# Side-chain swaps in a minibinder against an SDR family oxidoreductase

The target is an SDR family oxidoreductase from Actinomycetes.

Target sequence: MTTRAVSDRLAEGGAVVHIGSIAADNGVGAYGAAKAGLASWNIDLAGELGPRDVTANVVSCGYIAGTEYFRDRLTDERRAWLVDNTFVKRAGTPADVAGVVHFLASPAARHVTAQVVNVNGGAHPTR

Starting minibinder: QRPLILIFEFDPEDTPHPFGVLIYLEILPESDDGVTVRFIAAVEDEDGSVTEVELGERRMPFDGILDVLDEAEEAFEEYLASR

Computed backbone of the complex, before any changes:
Amino acid sequence: MTTRAVSDRLAEGGAVVHIGSIAADNGVGAYGAAKAGLASWNIDLAGELGPRDVTANVVSCGYIAGTEYFRDRLTDERRAWLVDNTFVKRAGTPADVAGVVHFLASPAARHVTAQVVNVNGGAHPTR
Amino acid sequence: QRPLILIFEFDPEDTPHPFGVLIYLEILPESDDGVTVRFIAAVEDEDGSVTEVELGERRMPFDGILDVLDEAEEAFEEYLASR
């Protein structure tokens, strides 16, 4: 469903960005499962849309505070644990996520596609 | 900024949406330092066909685009209630 609906709407030269699920209460397990599913779907989409000069990427978020989508209804102890699990020792903000999305939607990112960009303050480093 | 489709994945246990629904944002640049954000629901019917419903639109700075998710979800709930 999602691939066809999105494909029909995009202008040539556009960008698709998928924000991964941020299930802060579930920790690494839910984070890892959501990342795996999004990464596979995103690769297929990027391959389909690449000939139209369209990029498709995933932003995989860690703990982000400040909106209902990011589920900031945790106990103080859980928040402290999530912050301590980051390398930068702070929650991300919606603006932190929007800044990465802005780059991925810019002409400067026209060669970045089929990628997962982690925005998690180091909580889950990748290679 | 290029034209942008921004898709949000919800945890299935936490999503307020019925099965077969995707809410996404179509984001278009504006000349005045902002973007127009259109909220759209793609709804799959029982026969597999997809209907897209425009839920609303707003003009805003780019760094505020994630703040509209609650509004888009509320608009979709109002759409469902009106059916």

All structures and binding outcomes described here are computed, and none has been measured.

## The binder's sheet and its adjoining loops

The first variant is F10->L + Y24->E + L69->Y. In the starting design, binder F10 and L69 rest against target Y69, while binder Y24 lies along target R9 and hydrogen-bonds to it. The combination is predicted to be neutral, so the starting design remains the current lead. Binder E24 forms a salt bridge with target R9 and the new tyrosine reaches target E68 and Y69, but binder L10 has no stable contact. Gains and losses may cancel.

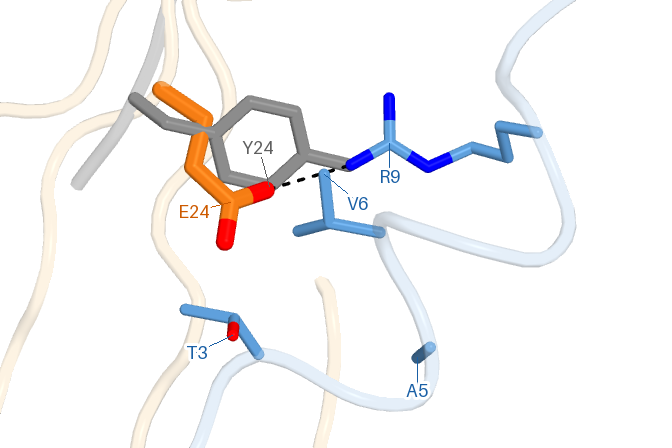
Y24->E near target V6 and R9, with the old side chain in gray, the new one in orange and target residues in blue. Dashes in these pictures mark polar contacts in a single prediction; the text goes by what most predictions agree on, which may be fewer bonds.

I5->L alters a first-strand residue whose backbone pairs with target A15 and V17 and whose side chain meets target V6 and L10. The variant ranks about the same and is not kept. Leucine reproduces these contacts, suggesting that either aliphatic shape fits.

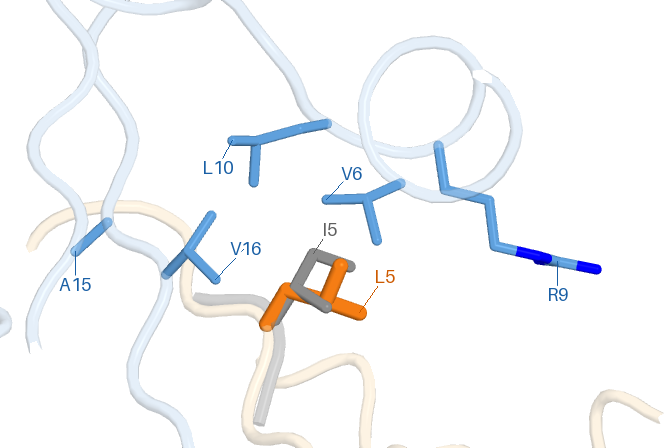
I5->L among target V6, L10, A15 and V16.

I5->F + E44->P + L66->A changes that position again, along with binder E44, which touches target M1, and binder L66, a helix residue set against target F70, P94 and V97. The modelled interface deteriorates sharply. F5 keeps the backbone pairing but shifts to target R9, L10 and V16, P44 loses its contact, and A66 retains only target P94. A proline in a strand and an underfilled hydrophobic patch are both plausible causes.

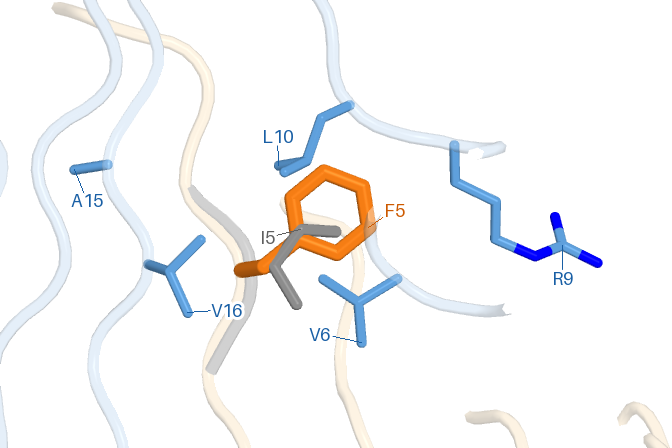
I5->F beside target V6, R9, L10 and V16.

Y24->S replaces the second-strand tyrosine that lies against target R9 and hydrogen-bonds to it. This swap is predicted to be deleterious. Serine makes no lasting contact and is probably too short to reach the arginine, which both tyrosine and glutamate can engage.

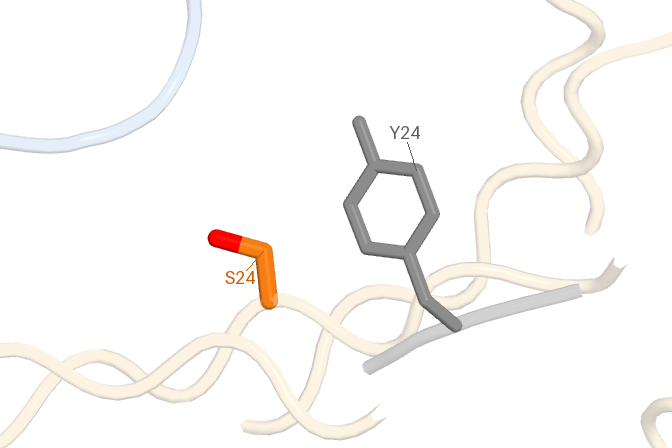
Y24->S, with the old binder superposed on the new pose and no target residue near enough to show.

In R2->S + I7->T + V21->I, the old binder R2 hydrogen-bonds to target T55 and to the backbone of target G14, L104, A105 and S106. Binder I7 touches target V6 and H18, and binder V21 has no regular partner. The variant ranks far worse. S2 moves to target E12 and G13, T7 gains a hydrogen bond to target H18, and I21 stays out of contact. Losing the arginine's reach is a likely cost, though the swaps are not separated here.

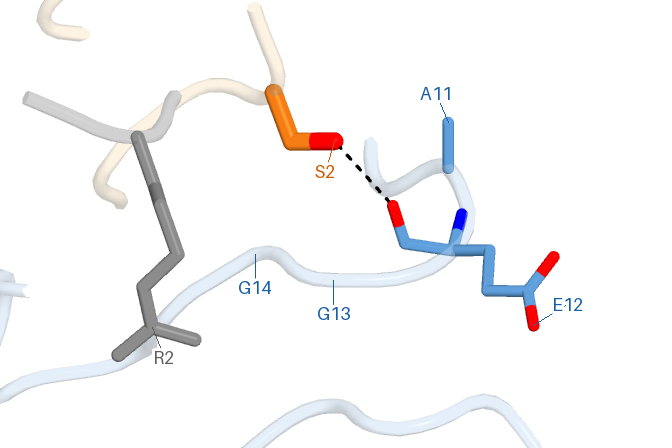
R2->S near target E12, G13 and G14, with the old binder superposed on the new pose.

D14->E lengthens a binder loop residue that has no persistent target contact. The modelled interface is about as good as before, and the swap is left out. Glutamate also finds no steady partner, which may explain why the extra length matters so little.

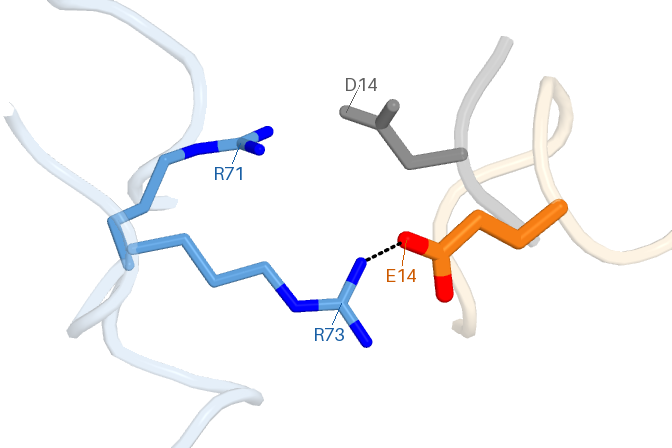
D14->E with target R71 and R73.

R2->W puts an aromatic ring in place of the arginine bonded to target T55 and the backbone around target G14 and A105. The swap is predicted to be neutral, and arginine stays. Tryptophan only grazes target G13 and G14, while binder P3, L4 and I5 pick up contacts with target L10, V101 and V16, respectively. Its bulk and this neighboring packing may make up for the missing hydrogen bonds.

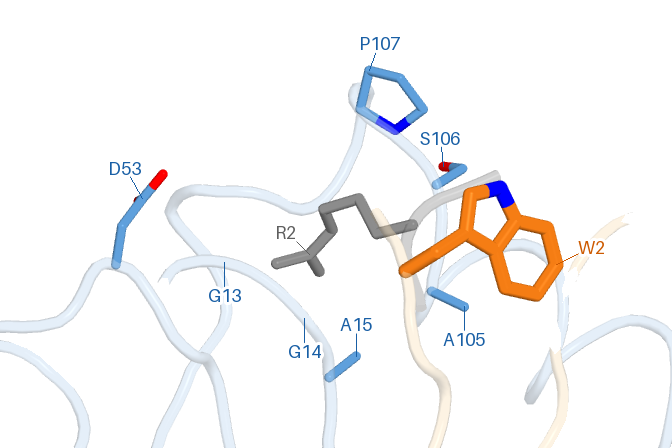
R2->W near target G13, G14, A105 and S106.

L6->A + E9->L + D11->V spans the first strand and the following loop. Binder L6 sits against target V17, I19 and V101. Binder E9 touches target H18, G20 and L38 and makes backbone hydrogen bonds to target I19 and Y69, while binder D11 skims target S21, A23 and N26. This variant is expected to be a much weaker binder. A6 and L9 make only glancing contacts and V11 has no stable one, so lost hydrophobic packing and lost strand pairing probably both contribute.

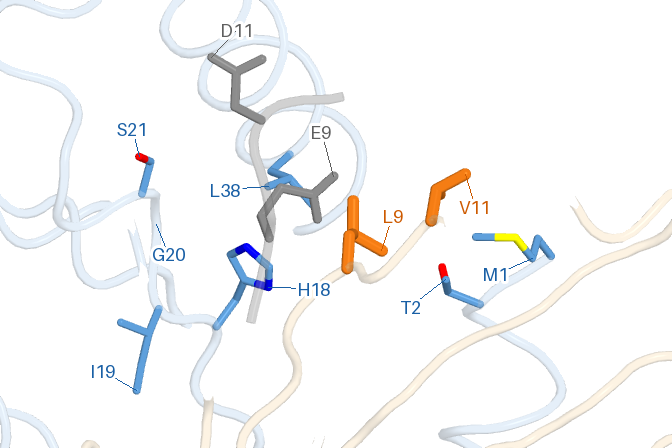
E9->L + D11->V near target H18, I19, G20, S21 and L38.

## The binder's helix and the target's N-terminal helix

L6->F + L22->A + L66->Q replaces three binder leucines: L6 against target V17, I19 and V101, L22 against target T2, and L66 against target F70, P94 and V97. The result ranks far worse. The binder cannot be placed reliably on the target, so its new contacts are unknown. Crowding at position 6 or a polar amide on the hydrophobic patch could be responsible.

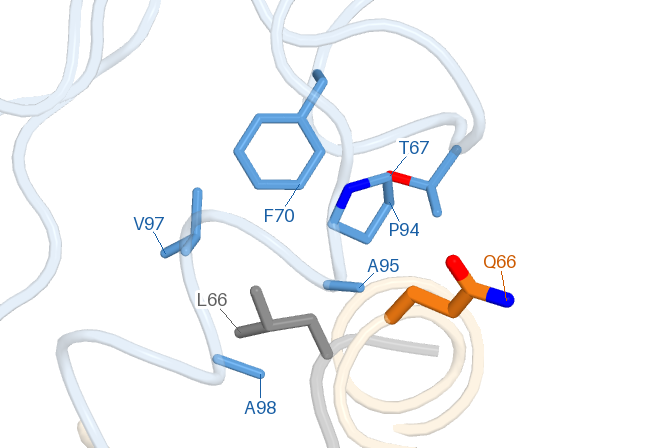
L66->Q near target F70, P94 and V97, with the variant superposed on the earlier design's pose.

L66->H changes only the helix leucine that covers target F70, P94 and V97. The modelled interface deteriorates. Histidine touches target P94 and A98 but gives up F70 and V97, suggesting that a flat, polar ring fills this nonpolar patch less well than leucine.

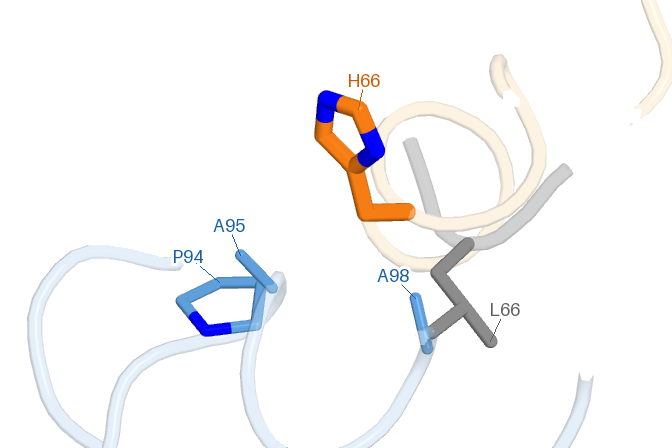
L66->H beside target P94, A95 and A98, with the old binder superposed on the new pose.

I7->T + E52->F + E73->R involves binder I7, which touches target V6 and H18, binder E52, which forms a salt bridge with target R9, and binder E73, which has no stable contact. The combination is predicted to be beneficial and becomes the current lead, with all three swaps carried forward. T7 keeps the strand pairing and hydrogen-bonds to target H18. On the fourth strand, F52 covers A5, V6 and R9 of the target's N-terminal helix, while binder R73 only brushes target E68. Burying helix surface under a ring may be worth more than an exposed salt bridge, but no single swap can be credited.

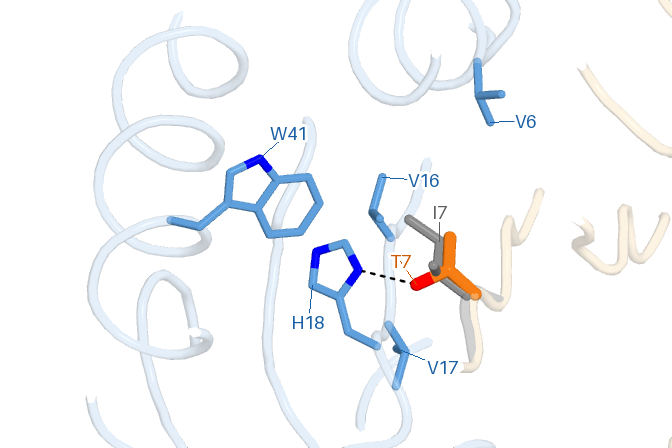
I7->T among target V6, V16, V17 and H18.

## The binder's N-terminus and the outer strands

R2->M, made on this new lead, removes the arginine's charged tip from its site near target G14, T55 and L104 to S106. The variant ranks worse. Methionine lies against target G13, G14 and A105 and keeps the backbone bond to A105, but the other hydrogen bonds vanish. It seems to offer neither arginine's polar network nor the neighboring gains seen with tryptophan.

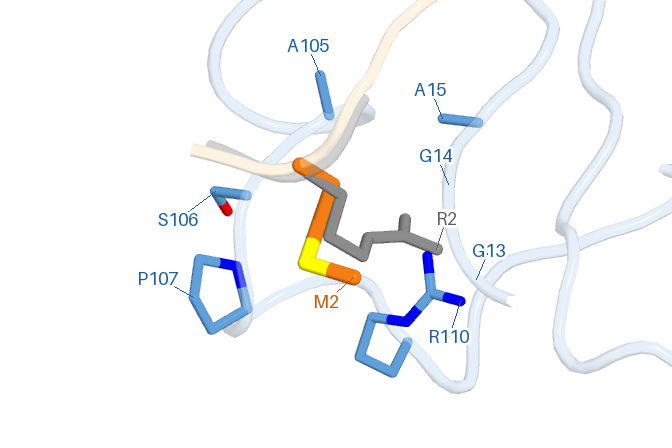
R2->M near target G13, G14 and A105.

Q1->M + F52->Y + S82->A changes binder Q1, next to target A105, binder F52, on target A5, V6 and R9, and binder S82, which has no regular partner. The ranking hardly moves, and the current lead stands. The methionine still touches target A105, and A82 remains out of contact. Y52 hydrogen-bonds to target D8 and the backbone of target A5 but loses V6, apparently an even trade of packing for polar bonds.

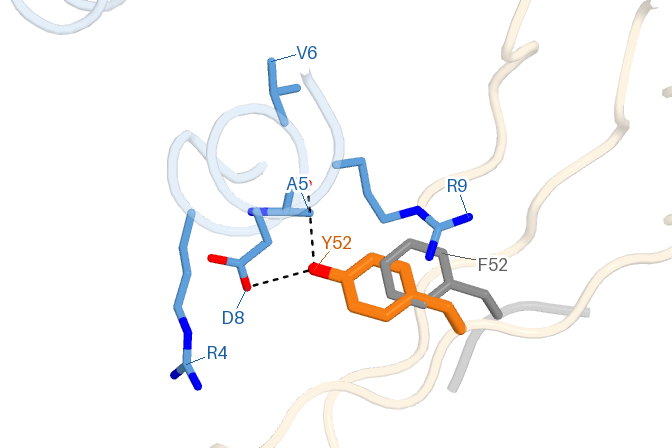
F52->Y against target A5, V6, D8 and R9.

In G20->N + E26->P + E30->D, binder G20 starts in faint contact with target T2, binder E26 in a salt bridge with target R9, and binder E30 in a hydrogen bond with target H102. The set is predicted to be strongly deleterious. N20 still only grazes the target, and P26 and D30 lose their partners. Proline may also distort the second strand at this point, or the loop may need glycine's flexibility.

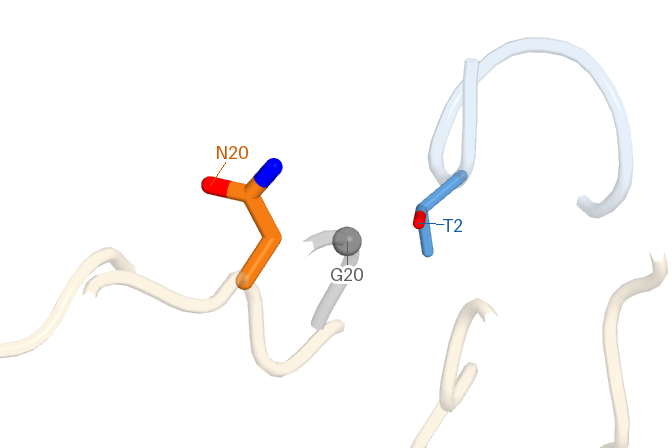
G20->N beside target T2, with the old binder superposed on the new pose.

R2->N puts a short amide where arginine bridges target G14, T55 and L104 to S106. A much weaker binder is expected. Asparagine makes just a slight contact with target G13, and binder Q1 leaves target A105. Taken with tryptophan and methionine, this suggests that position 2 needs a large side chain and that polarity alone is not enough.

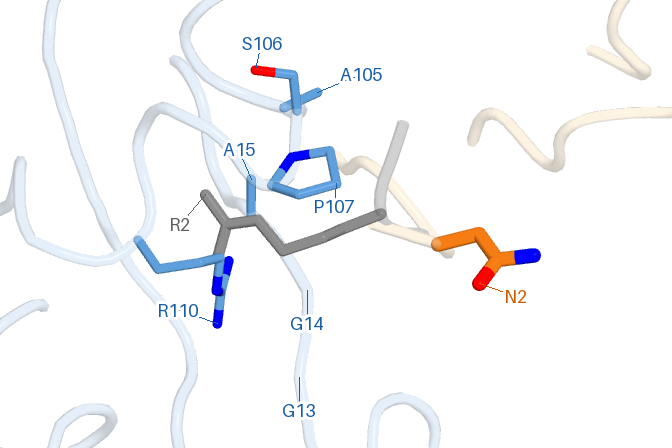
R2->N near target G13, G14, A105 and S106.

## The patch around target V101 and the neighboring sheet

D14->N + I65->V + L66->A alters binder D14, which in the current lead forms a salt bridge with target R73. It also shortens binder I65, lightly touching target A98 and V101, and binder L66, on target F70, P94 and V97. The variant ranks far worse, and no trustworthy binding arrangement emerges. A lost charge and a smaller hydrophobic face could both matter, and the latter fits the other variants that replace L66.

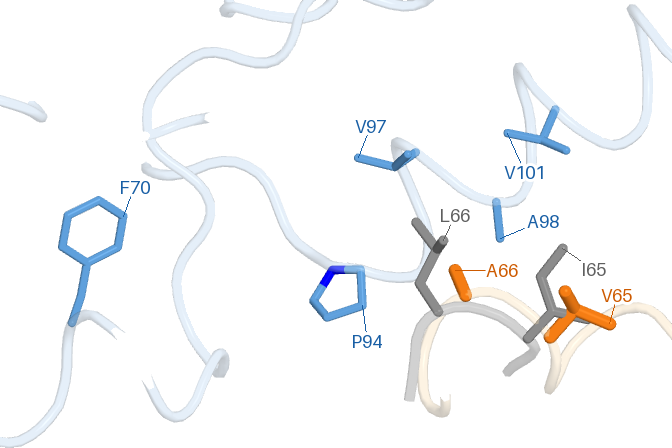
I65->V + L66->A facing target F70, P94, V97, A98 and V101.

F62->L trims the helix residue that lies across target V101 and H102. The modelled interface deteriorates greatly. Leucine holds only H102, and farther away binder E9 and F10 lose target Y69. The aromatic ring probably supplies the breadth to cover both helix residues and may help seat the whole binder.

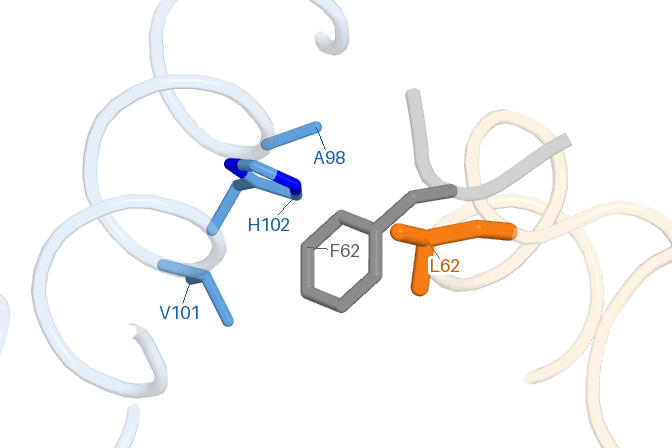
F62->L beside target A98, V101 and H102.

L6->I + E9->Y + L69->F changes binder L6, on target V17, I19 and V101, together with binder E9 and L69, which meet target Y69 through a backbone hydrogen bond and side-chain packing, respectively. The swaps are predicted to be highly deleterious. I6 loses target V17, Y9 only skims target I19 and A34, and F69 extends to target I22 and A23. The new shapes may shift the paired strand, at a cost that the added helix contacts do not repay.

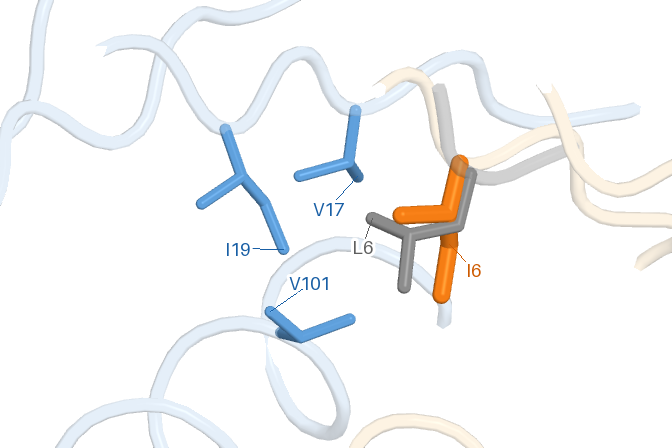
L6->I among target V17, I19 and V101.

I23->P changes a second-strand residue with no stable target contact. The variant ranks better and becomes the current lead. Proline makes no lasting contact either. Elsewhere, binder L66 gains target A98, while binder F8 loses target I19, binder L22 loses target V6, and binder E26 loses its salt bridge to target R9. These contacts do not explain the gain, which might come from a change in the binder's own shape.

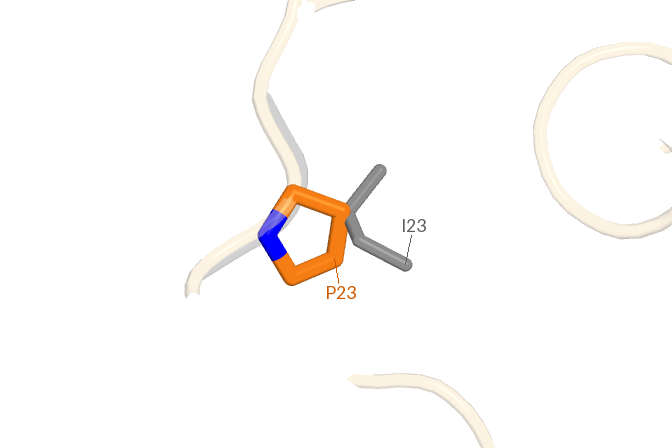
I23->P, with no target residue near enough to show.

## The whole interface

The best design overall carries I7->T + I23->P + E52->F + E73->R. It ranks better than the start, and its interface is predicted with confidence.

Final sequence: QRPLILTFEFDPEDTPHPFGVLPYLEILPESDDGVTVRFIAAVEDEDGSVTFVELGERRMPFDGILDVLDEAREAFEEYLASR

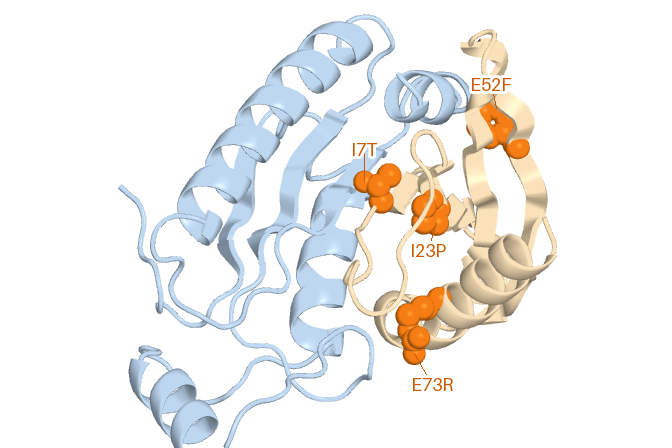
The final complex, with the target in pale blue, the binder in pale orange and side chains that differ from the start as orange spheres.

The predictions favor a binder whose residues 3 to 7 pair with the target strand from A15 to I19. Along that stretch, position 5 accepts isoleucine or leucine, L6 covers target V17, I19 and V101, and T7 can hydrogen-bond to target H18. Just before it, position 2 favors a large side chain: arginine ties into the target backbone around G14 and A105, and tryptophan ranks about as well in the starting design.

On the binder's helix, the predictions favor phenylalanine at 62 against target V101 and H102, and leucine at 66 against target F70, P94 and V97. Facing the target's N-terminal helix, they favor a side chain at 24 that is long and polar enough to engage target R9, and they accept phenylalanine or tyrosine at 52. Binder T7, F52 and R73 are supported only as a group, whereas P23 is beneficial as a single swap.

The clearest things to avoid are methionine or asparagine at binder position 2, serine at 24, leucine at 62 and histidine at 66. Combinations that replace binder L6 or E9, put alanine or glutamine at 66, or place proline at 26 or 44 also rank far worse, although each swap's share of the loss is uncertain.